# Swapping side chains on a nanobody against a host-attachment protein

The surface covered by the binder is mostly helical, bordered by strands and loops, and it mixes acidic and hydrophobic side chains with a few basic ones. It belongs to a Hyphomicrobiales protein annotated as required for attachment to host cells, and the sequence here may be just one domain of it.

Target sequence: MKDSIRLKHDGWVVVADGNKALFLTNAGTEHHPNLTVFRKETQDNPPNREQTSDRPGRLSDGPQGHRSAVQEADWHALAEDDFAADLAEMLYKRAHKGKFDEIVLVAAPSVLGQVRKHLHKEVSDRIIAEIDKDLTNHPVDRIEKLVFGG

The binder is a nanobody of 123 residues, with binding loops CDR1, CDR2 and CDR3.

Starting binder: QVQLQESGGGLVQAGGSLRLSCTASGRTSSIRAMGWFRQAPGKEREFVATVRLALSITDYADSVKGRFTISRDNAKNTVYLQMNSLKPEDTAVYYCAAATRPRSRRVQDYDYWGQGTQVTVSS

Folding the sequences together gives this model.
């Protein structure tokens, strides 16, 4: 049997993908949770073509066309890893200031892996659960049900 | 292309305050960090403060911690530098800078630069 997550009052739930993070706190109790959003962050991750707006309309579709598609994927992945690093640092600064004692991380497995690479021990020691789902576009009541089994 | 425009410089007595502004225009969606550097006559450009925009993570040079505060207005693509308790050694041209990656304290990490605004602190 999978036990329900027990998140104390003022514990955090962070729901993230590679470009967005939703920060929730438990305004209720560990037995009667009530998640409230206190912060949303979104960054644009534009295609590389927007960064080359001053290029002439020259065709580069030979072997370079394939490499251009790979370069665009690399820049998106770099931006997602940069976002994961920033999230880890933000969480560290908040944990260090005592803003939360318990945290649940919610993200797709790849994003969880990216965030873990950058996490400080002070944050890792406060993680009580990880949920490997991308819930960034879900309403709060749905997130609450998925996190707490409700 | 991104353009940065500073404002708010001027002459102030020691112990006084100034607030610098920097507004970004153009293709601002690629900007991940904005910050302030300064250059006194005869010296190299040095880091003052930066904010990484995704999560508003701030960083400050040791020489300005506790006196300067960087902040932002997302709706206006603007960052501010509130400078309190100014000293004559704060006299410099202050440059706004922007980067397409989050961080850093190094001049070479910033892709776009403003023209600078003079801050002069008299004793």
């Amino acid at each position: 049997m999978k036990d329900s997550i027990r998140l104390k009052h003022d514990g955090w739930v962070v729901v993230a993908d590679g470009n967005k993070a939703l920060f929730l706190t438990n305004a209720g109790t560990e037995h009667h949770p009530n998640l409230t959003v206190f912060r949303k962050e979104t960054q644009d991750n534009p295609p590389n073509r927007e960064q080359t707006s001053d290029r002439p309309g020259r065709l580069s579709d030979g072997p370079q066309g394939h490499r251009s598609a790979v370069q665009e994927a690399d820049w998106h992945a770099l931006a997602e890893d940069d976002f994961a690093a920033d999230l880890a640092e933000m969480l560290y600064k908040r944990a260090h200031k005592g803003k939360f004692d318990e945290i649940v991380l919610v993200a797709a497995p790849s994003v969880l892996g990216q965030v873990r690479k950058h996490l400080h021990k002070e944050v890792s020691d406060r993680i009580i659960a990880e949920i490997d789902k991308d819930l960034t576009n879900h309403p709060v009541d749905r997130i609450e049900k998925l996190v707490f089994g409700g | 292309q991104v353009q940065l425009q500073e404002s708010g410089g001027g002459l102030v007595q020691a112990g006084g305050s100034l607030r610098l502004s920097c507004t970004a225009s153009g293709r601002t969606s690629s900007i991940r960090a904005m910050g302030w550097f300064r250059q006194a006559p005869g010296k190299e450009r040095e880091f003052v403060a930066t904010v990484r925009l995704a999560l508003s993570i701030t960083d400050y040079a040791d020489s300005v911690k506790g006196r300067f505060t960087i902040s932002r207005d997302n709706a206006k693509n603007t960052v501010y530098l509130q400078m309190n308790s100014l000293k004559p050694e704060d006299t410099a041209v202050y440059y706004c800078a922007a980067a397409t990656r989050p961080r850093s304290r190094r001049v070479q990490d910033y892709d776009y630069w403003g023209q600078g605004t003079q801050v002069t602190v008299s004793s």

All structures and effects below come from comparing computer predictions, and none has been measured. Residues are numbered sequentially along each chain, without an antibody numbering scheme. Each variant is built on, and judged against, the best design so far, called the reference.

## Variant 1: threonine 100 to tryptophan

The starting binder has no reliable placement on the target, so no contacts can be assigned to its Thr100, in CDR3. What does a large aromatic side chain do here?

Result: The predicted effect is positive, and this variant becomes the reference. Trp100 lies against the target's Trp75 and Leu78. Its broad ring probably covers hydrophobic surface that a small, polar threonine cannot, helping the binder settle.

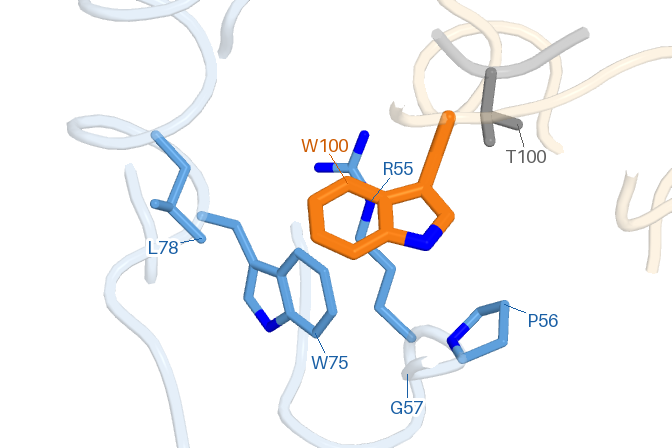
Threonine 100 to tryptophan near the target's Arg55, Trp75 and Leu78, with the old side chain gray, the new one orange and target residues blue. Dashes in these pictures mark polar contacts in a single prediction; a bond that most other predictions lack is treated as absent in the text.

## Variant 2: arginine 52 to lysine

The binder's Arg52, in CDR2, rests against the target's Asp86 and forms salt bridges with both Asp86 and Glu89. Can another positive side chain do the same job?

Result: The swap is predicted to be tolerated, with no clear gain, so Arg52 stays. The binder shifts, and Lys52 keeps the bridge to Asp86 but loses Glu89. A positive charge near this acidic patch may matter more than the exact group carrying it.

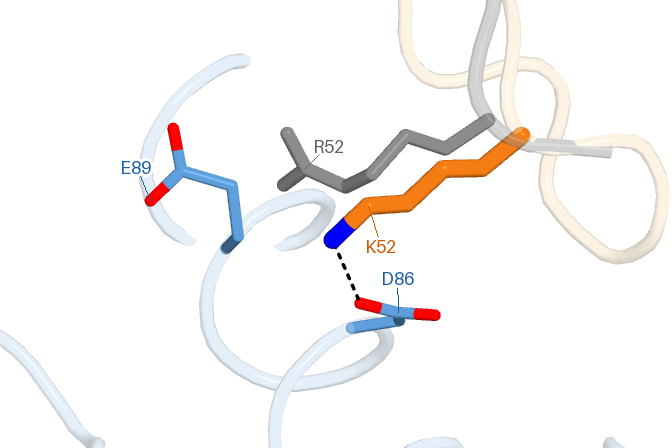
Arginine 52 to lysine beside the target's Asp86 and Glu89.

## Variant 3: leucine 55 to tyrosine

In CDR2, the binder's Leu55 nestles among the target's Phe23, Glu41, Phe83, Asp86 and Leu87, and makes a backbone hydrogen bond with the target's Arg39. How does tyrosine fare in its place?

Result: This variant is expected to be a much weaker binder and is set aside. The model can no longer place it with confidence. The site is closely surrounded and largely hydrophobic, so a rigid ring tipped with a hydroxyl is probably too bulky for it.

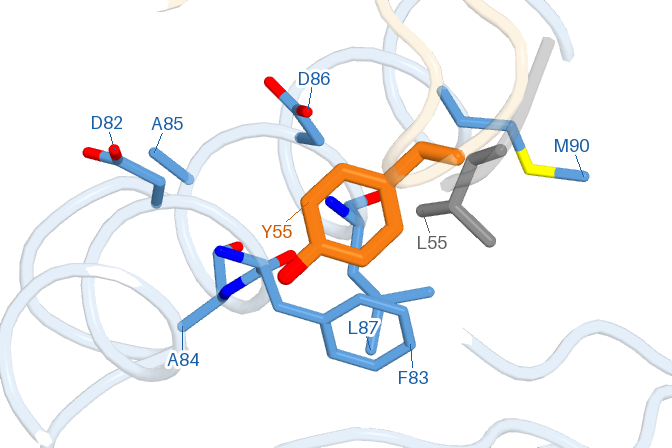
Leucine 55 to tyrosine, with the variant laid onto the reference's pose, near the target's Phe83, Asp86, Leu87 and Met90.

## Variant 4: leucine 55 to tyrosine and arginine 101 to histidine

The binder's Leu55 sits in the pocket around the target's Phe83 and Leu87. Its Arg101, in CDR3, leans on the target's Leu78 and pairs with Asp82. What happens when both change?

Result: The predicted effect is strongly negative, and neither swap is kept. No dependable binding position emerges. Histidine is shorter than arginine and mostly neutral, so it would be a poorer partner for Asp82. However, Tyr55 alone already produces this outcome, leaving the effect of His101 unknown.

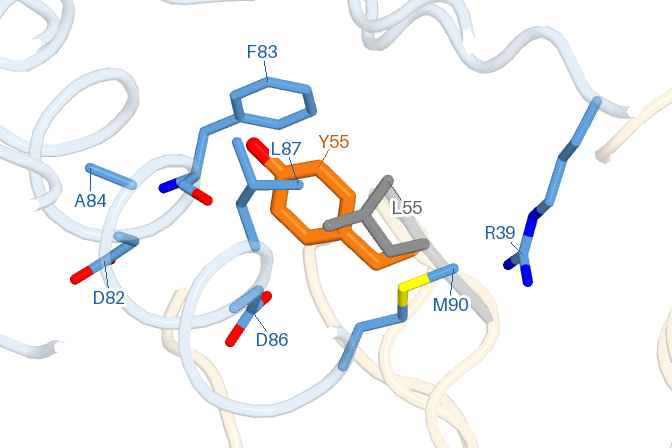
Leucine 55 to tyrosine in the double variant, laid onto the reference's pose, near the target's Arg39, Phe83, Leu87 and Met90.

## Variant 5: leucine 55 to methionine and isoleucine 57 to leucine

Close to the pocket occupied by the binder's Leu55, its Ile57 touches the target's Asp86, Glu89 and Met90. What follows from reshaping both hydrophobic side chains at similar size?

Result: The pair is predicted to be highly advantageous, and both swaps enter the reference. Met55 retains leucine's contacts, including the backbone hydrogen bond with Arg39, and also reaches the target's Met90. Leu57 retains isoleucine's contacts and adds the target's Lys93.

Flexible, unbranched methionine may follow the pocket more closely, while leucine, which branches farther from the backbone than isoleucine, may lie better along the helix. Since the swaps arrive together, neither can be given the credit alone.

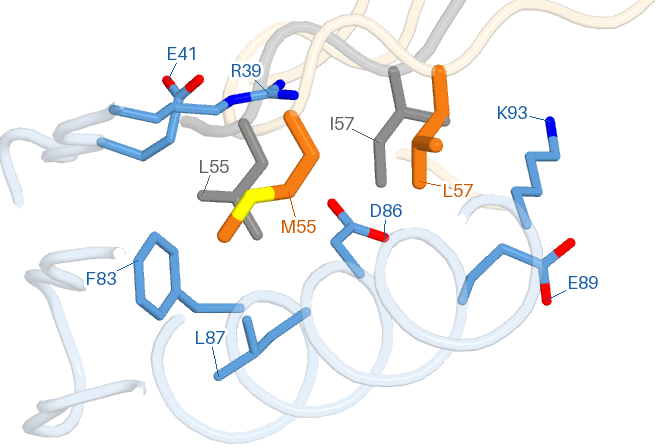
Leucine 55 to methionine and isoleucine 57 to leucine, with the target's Arg39, Glu41, Phe83, Asp86, Leu87, Glu89 and Lys93.

## Variant 6: leucine 57 to phenylalanine

The binder's Leu57 now lies along the target helix, against Asp86, Glu89, Met90 and Lys93. How does an aromatic hydrophobic residue compare?

Result: A much weaker binder is expected, so Leu57 stays. The variant has no convincing position on the target. Isoleucine and leucine both fit here, which suggests that hydrophobicity is not enough and that phenylalanine's flat, larger ring has the wrong shape.

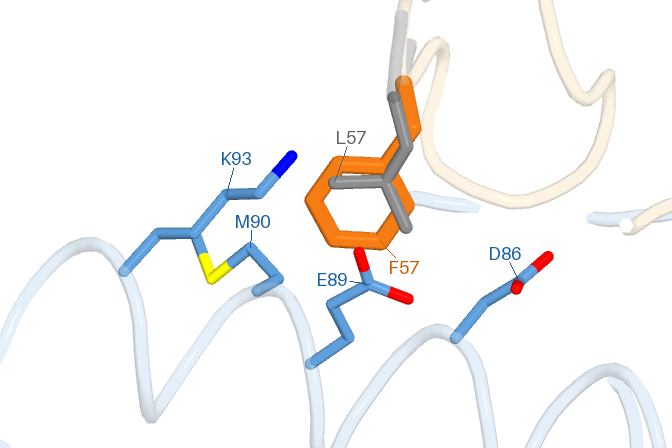
Leucine 57 to phenylalanine beside the target's Asp86, Glu89, Met90 and Lys93.

## Variant 7: arginine 27 to isoleucine and leucine 57 to histidine

The binder's Arg27, in CDR1, touches the target's Asp54 and forms a salt bridge with it, while Leu57 covers the helix around the target's Met90. What comes of making the first hydrophobic and the second polar?

Result: Together the swaps are predicted to be severely damaging, and both are dropped. The binder's placement becomes uncertain. Isoleucine cannot form the salt bridge, and histidine puts a ring where phenylalanine also fares poorly. Either swap, or both, could be responsible.

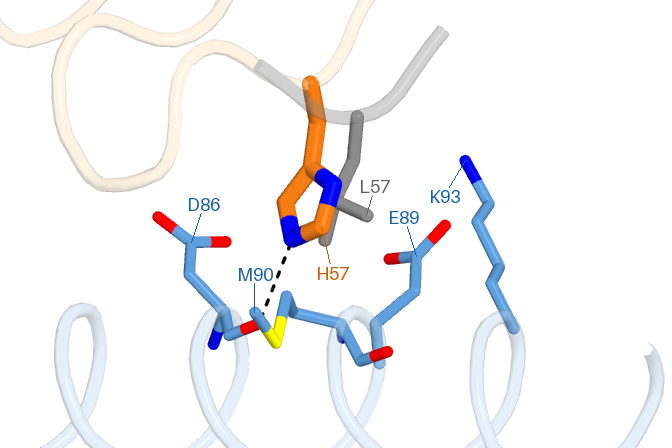
Leucine 57 to histidine in the double variant, beside the target's Asp86, Glu89, Met90 and Lys93.

## Variant 8: arginine 32 to threonine

From CDR1, the binder's Arg32 donates a hydrogen bond to the backbone of Asp44, in a target loop. What happens with a short polar side chain?

Result: The predicted effect is strongly negative, and the reference keeps Arg32. Thr32 makes no lasting contact, and the binder shifts. Its Arg52 gains a salt bridge to the target's Asp82 while its Arg103 loses one. The binder's Trp100 now touches the target's Ala79, and Arg101 packs against Asp82.

These new contacts do not make up the loss. Arginine's long reach probably tethers CDR1 to the target loop and helps orient the whole binder.

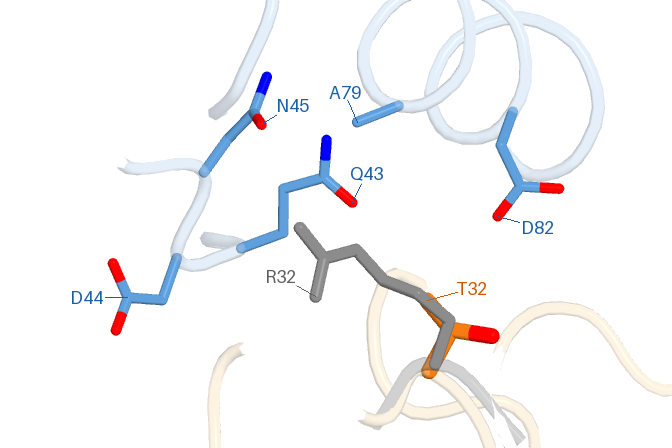
Arginine 32 to threonine near the target's Gln43, Asp44, Asn45, Ala79 and Asp82.

## Variant 9: arginine 105 to lysine

The binder's Arg105, in CDR3, has no consistent contact with the target. Does exchanging it for lysine matter?

Result: This variant is expected to be a stronger binder and becomes the reference. Lys105 also stays clear of the target. Elsewhere, the binder's Pro102 comes to rest on the target's Asp86, and its Arg52 ends up near the like-charged target Lys93. A change in how CDR3 sits is possible, but the contacts do not clearly explain the gain.

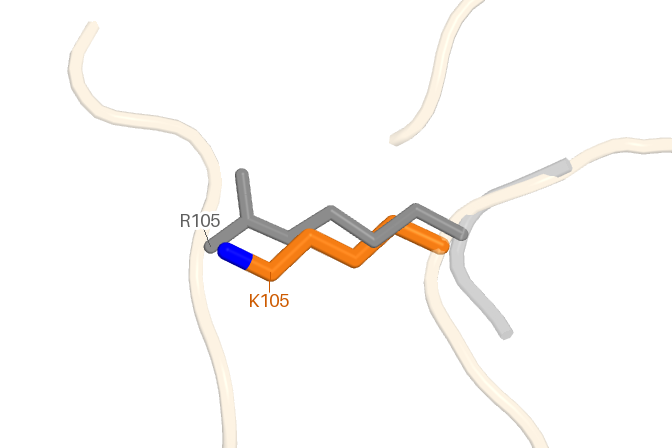
Arginine 105 to lysine, with the old binder laid onto the new pose and no target residue close enough to draw.

## Variant 10: aspartate 111 to asparagine

The binder's Asp111, also in CDR3, makes no steady contact with the target. What does removing its negative charge do?

Result: The predicted effect is neutral, and Asp111 is retained. Asn111 does not engage the target either. The binder's Ser30 gains a backbone hydrogen bond with the target's Arg55, and its Arg103 gains a salt bridge to Asp86. On the other hand, the binder's Arg32 approaches the like-charged Arg55, and its Thr58 loses a backbone hydrogen bond with the target's Lys93. These changes may roughly cancel.

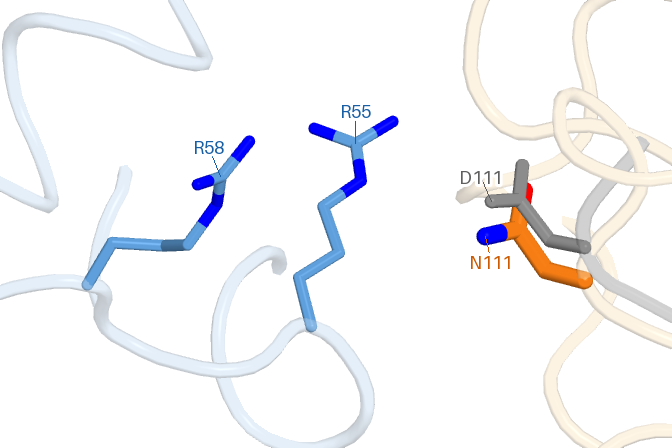
Aspartate 111 to asparagine, with the target's Arg55 and Arg58.

## Variant 11: serine 56 to histidine

Between Met55 and Leu57, the binder's Ser56 only grazes the target's Arg39. How does a larger polar side chain behave here?

Result: Histidine is predicted to be tolerated but no better, so Ser56 stays. His56 forms a hydrogen bond with the target's Glu41. If that bond is exposed, it may merely replace bonds to water and bring little net benefit.

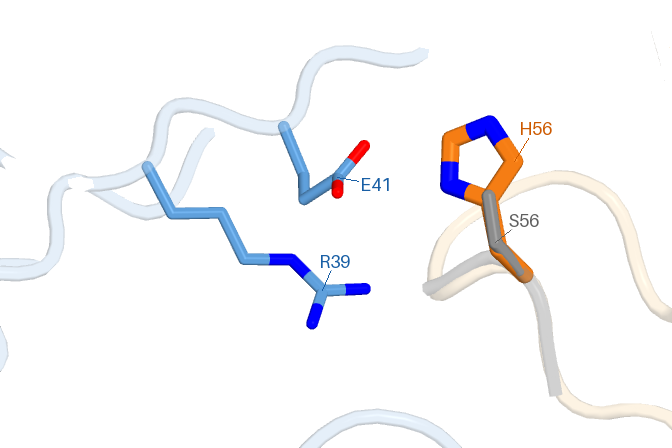
Serine 56 to histidine beside the target's Arg39 and Glu41.

## Variant 12: aspartate 111 to serine

The binder's Asp111 still has no regular partner on the target. What if it becomes smaller as well as uncharged?

Result: The variant is expected to bind about as well as the reference, which is unchanged. Ser111 likewise forms no lasting contact. With aspartate, asparagine and serine performing alike, this position seems to contribute little to the interface.

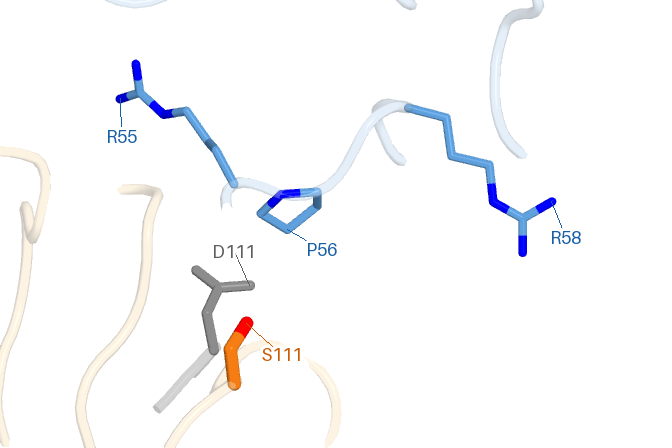
Aspartate 111 to serine, with the target's Arg55, Pro56 and Arg58.

## Variant 13: arginine 32 to asparagine and proline 102 to arginine

The binder's Arg32 bonds to the backbone of the target's Asp44, and its Pro102, in CDR3, sits against the target's Asp82 and Asp86. What is the effect of removing an arginine from CDR1 and adding one to CDR3?

Result: The combination is predicted to be very damaging and is not adopted. Asn32 merely brushes the target's Gln43 and Asp44. Arg102 keeps proline's contacts and adds a hydrogen bond to Gln43 and a salt bridge to Asp86.

As with threonine, a short side chain at position 32 may fail to hold the target loop. Losing proline could also loosen CDR3, and this variant cannot separate the two explanations.

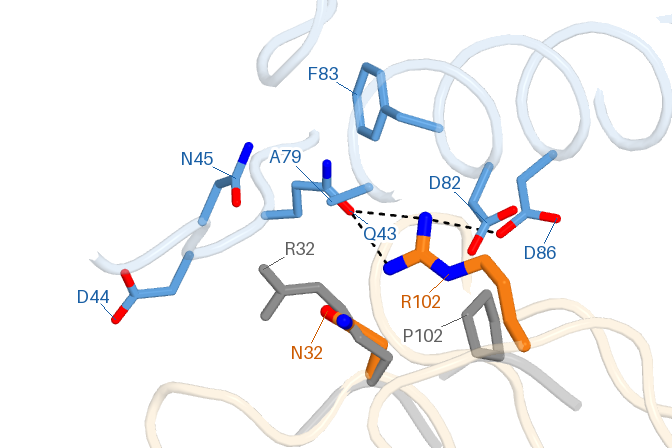
Proline 102 to arginine and arginine 32 to asparagine, near the target's Gln43, Asp44, Asp82 and Asp86.

## Variant 14: methionine 55 to isoleucine and tryptophan 100 to threonine

The binder's Met55 contacts the target's Glu41, Phe83, Asp86, Leu87 and Met90, with a backbone hydrogen bond to Arg39. In the current reference, Trp100 only skims the target's Arg55 and Trp75. How does the binder respond to side chains that branch next to the backbone at both sites?

Result: The predicted effect is sharply negative, so Met55 and Trp100 remain. No trustworthy pose is found. Isoleucine may fit the pocket less well than leucine or methionine, and Thr100 undoes an earlier favorable swap. The share of each is unresolved.

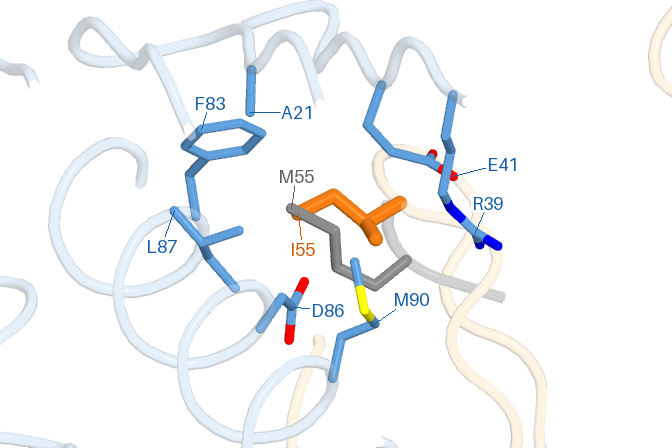
Methionine 55 to isoleucine in the double variant, near the target's Arg39, Glu41, Phe83, Leu87 and Met90.

## Variant 15: alanine 54 to arginine

The binder's Ala54, in CDR2, sits against the target's Phe83, with the acidic Asp82 and Asp86 nearby. What does a long, positive side chain do here?

Result: Arg54 is expected to give a far weaker binder, and alanine is kept. The model cannot settle on a placement. There is probably too little room against Phe83 for arginine, whatever attraction the nearby acids offer.

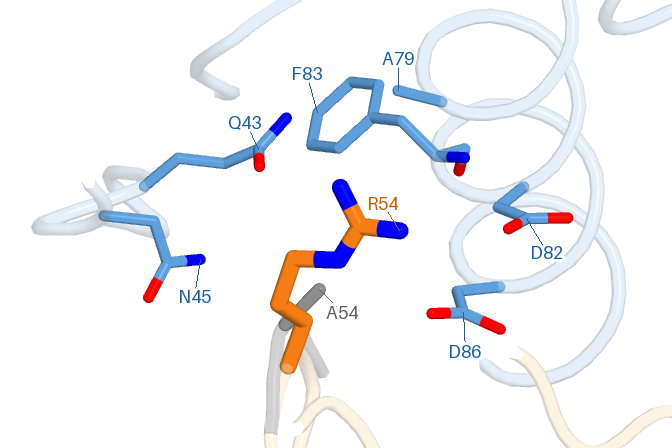
Alanine 54 to arginine near the target's Gln43, Asn45, Asp82, Phe83 and Asp86.

## The best design

The best design is variant 9, which carries threonine 100 to tryptophan, leucine 55 to methionine, isoleucine 57 to leucine and arginine 105 to lysine. It is predicted to bind far better than the starting nanobody, with a confidently modelled interface.

Final binder: QVQLQESGGGLVQAGGSLRLSCTASGRTSSIRAMGWFRQAPGKEREFVATVRLAMSLTDYADSVKGRFTISRDNAKNTVYLQMNSLKPEDTAVYYCAAAWRPRSKRVQDYDYWGQGTQVTVSS

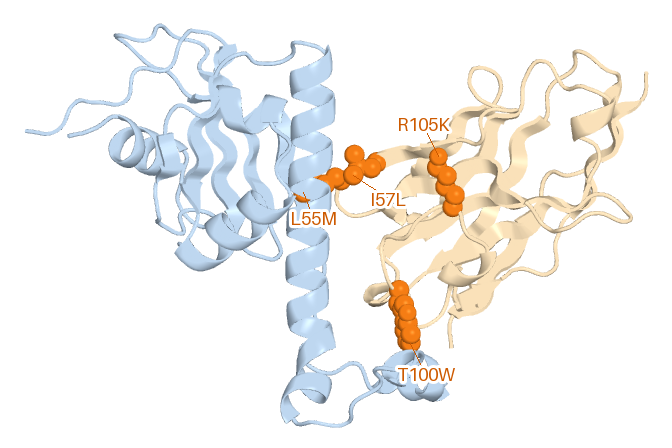
The whole final complex, with the target pale blue, the binder pale orange and side chains that differ from the start shown as orange spheres.

## What this target wants from a binder

The predictions favor a close hydrophobic fit from CDR2. That means small Ala54 against the target's Phe83, flexible Met55 among Phe83, Leu87 and Met90, and aliphatic Leu57 along the helix toward Lys93. Backbone hydrogen bonds from the binder's Met55 to the target's Arg39, and from its Thr58 to Lys93, flank this core.

Around it, the models favor long, basic side chains. The binder's Arg32 reaches the backbone of the target's Asp44, which Ser29 also touches. Arg52 pairs with the target's Asp86 and Glu89, though lysine does about as well in an earlier reference. Arg101 pairs with the target's Asp82 while lying on Trp75 and Leu78, and Pro102 covers Asp82 and Asp86. Tryptophan at binder position 100 and lysine at 105 are also favored, although the former's final contacts are light and the latter's benefit is unexplained. Positions 56 and 111 accept the polar alternatives tried.

The predictions argue against rings at binder positions 55 and 57, a large charged residue at 54, and a short side chain at 32. In these models, an extra hydrogen bond or salt bridge is no guarantee of improvement, and preserving the CDR2 fit and the reach of Arg32 appears to count for more.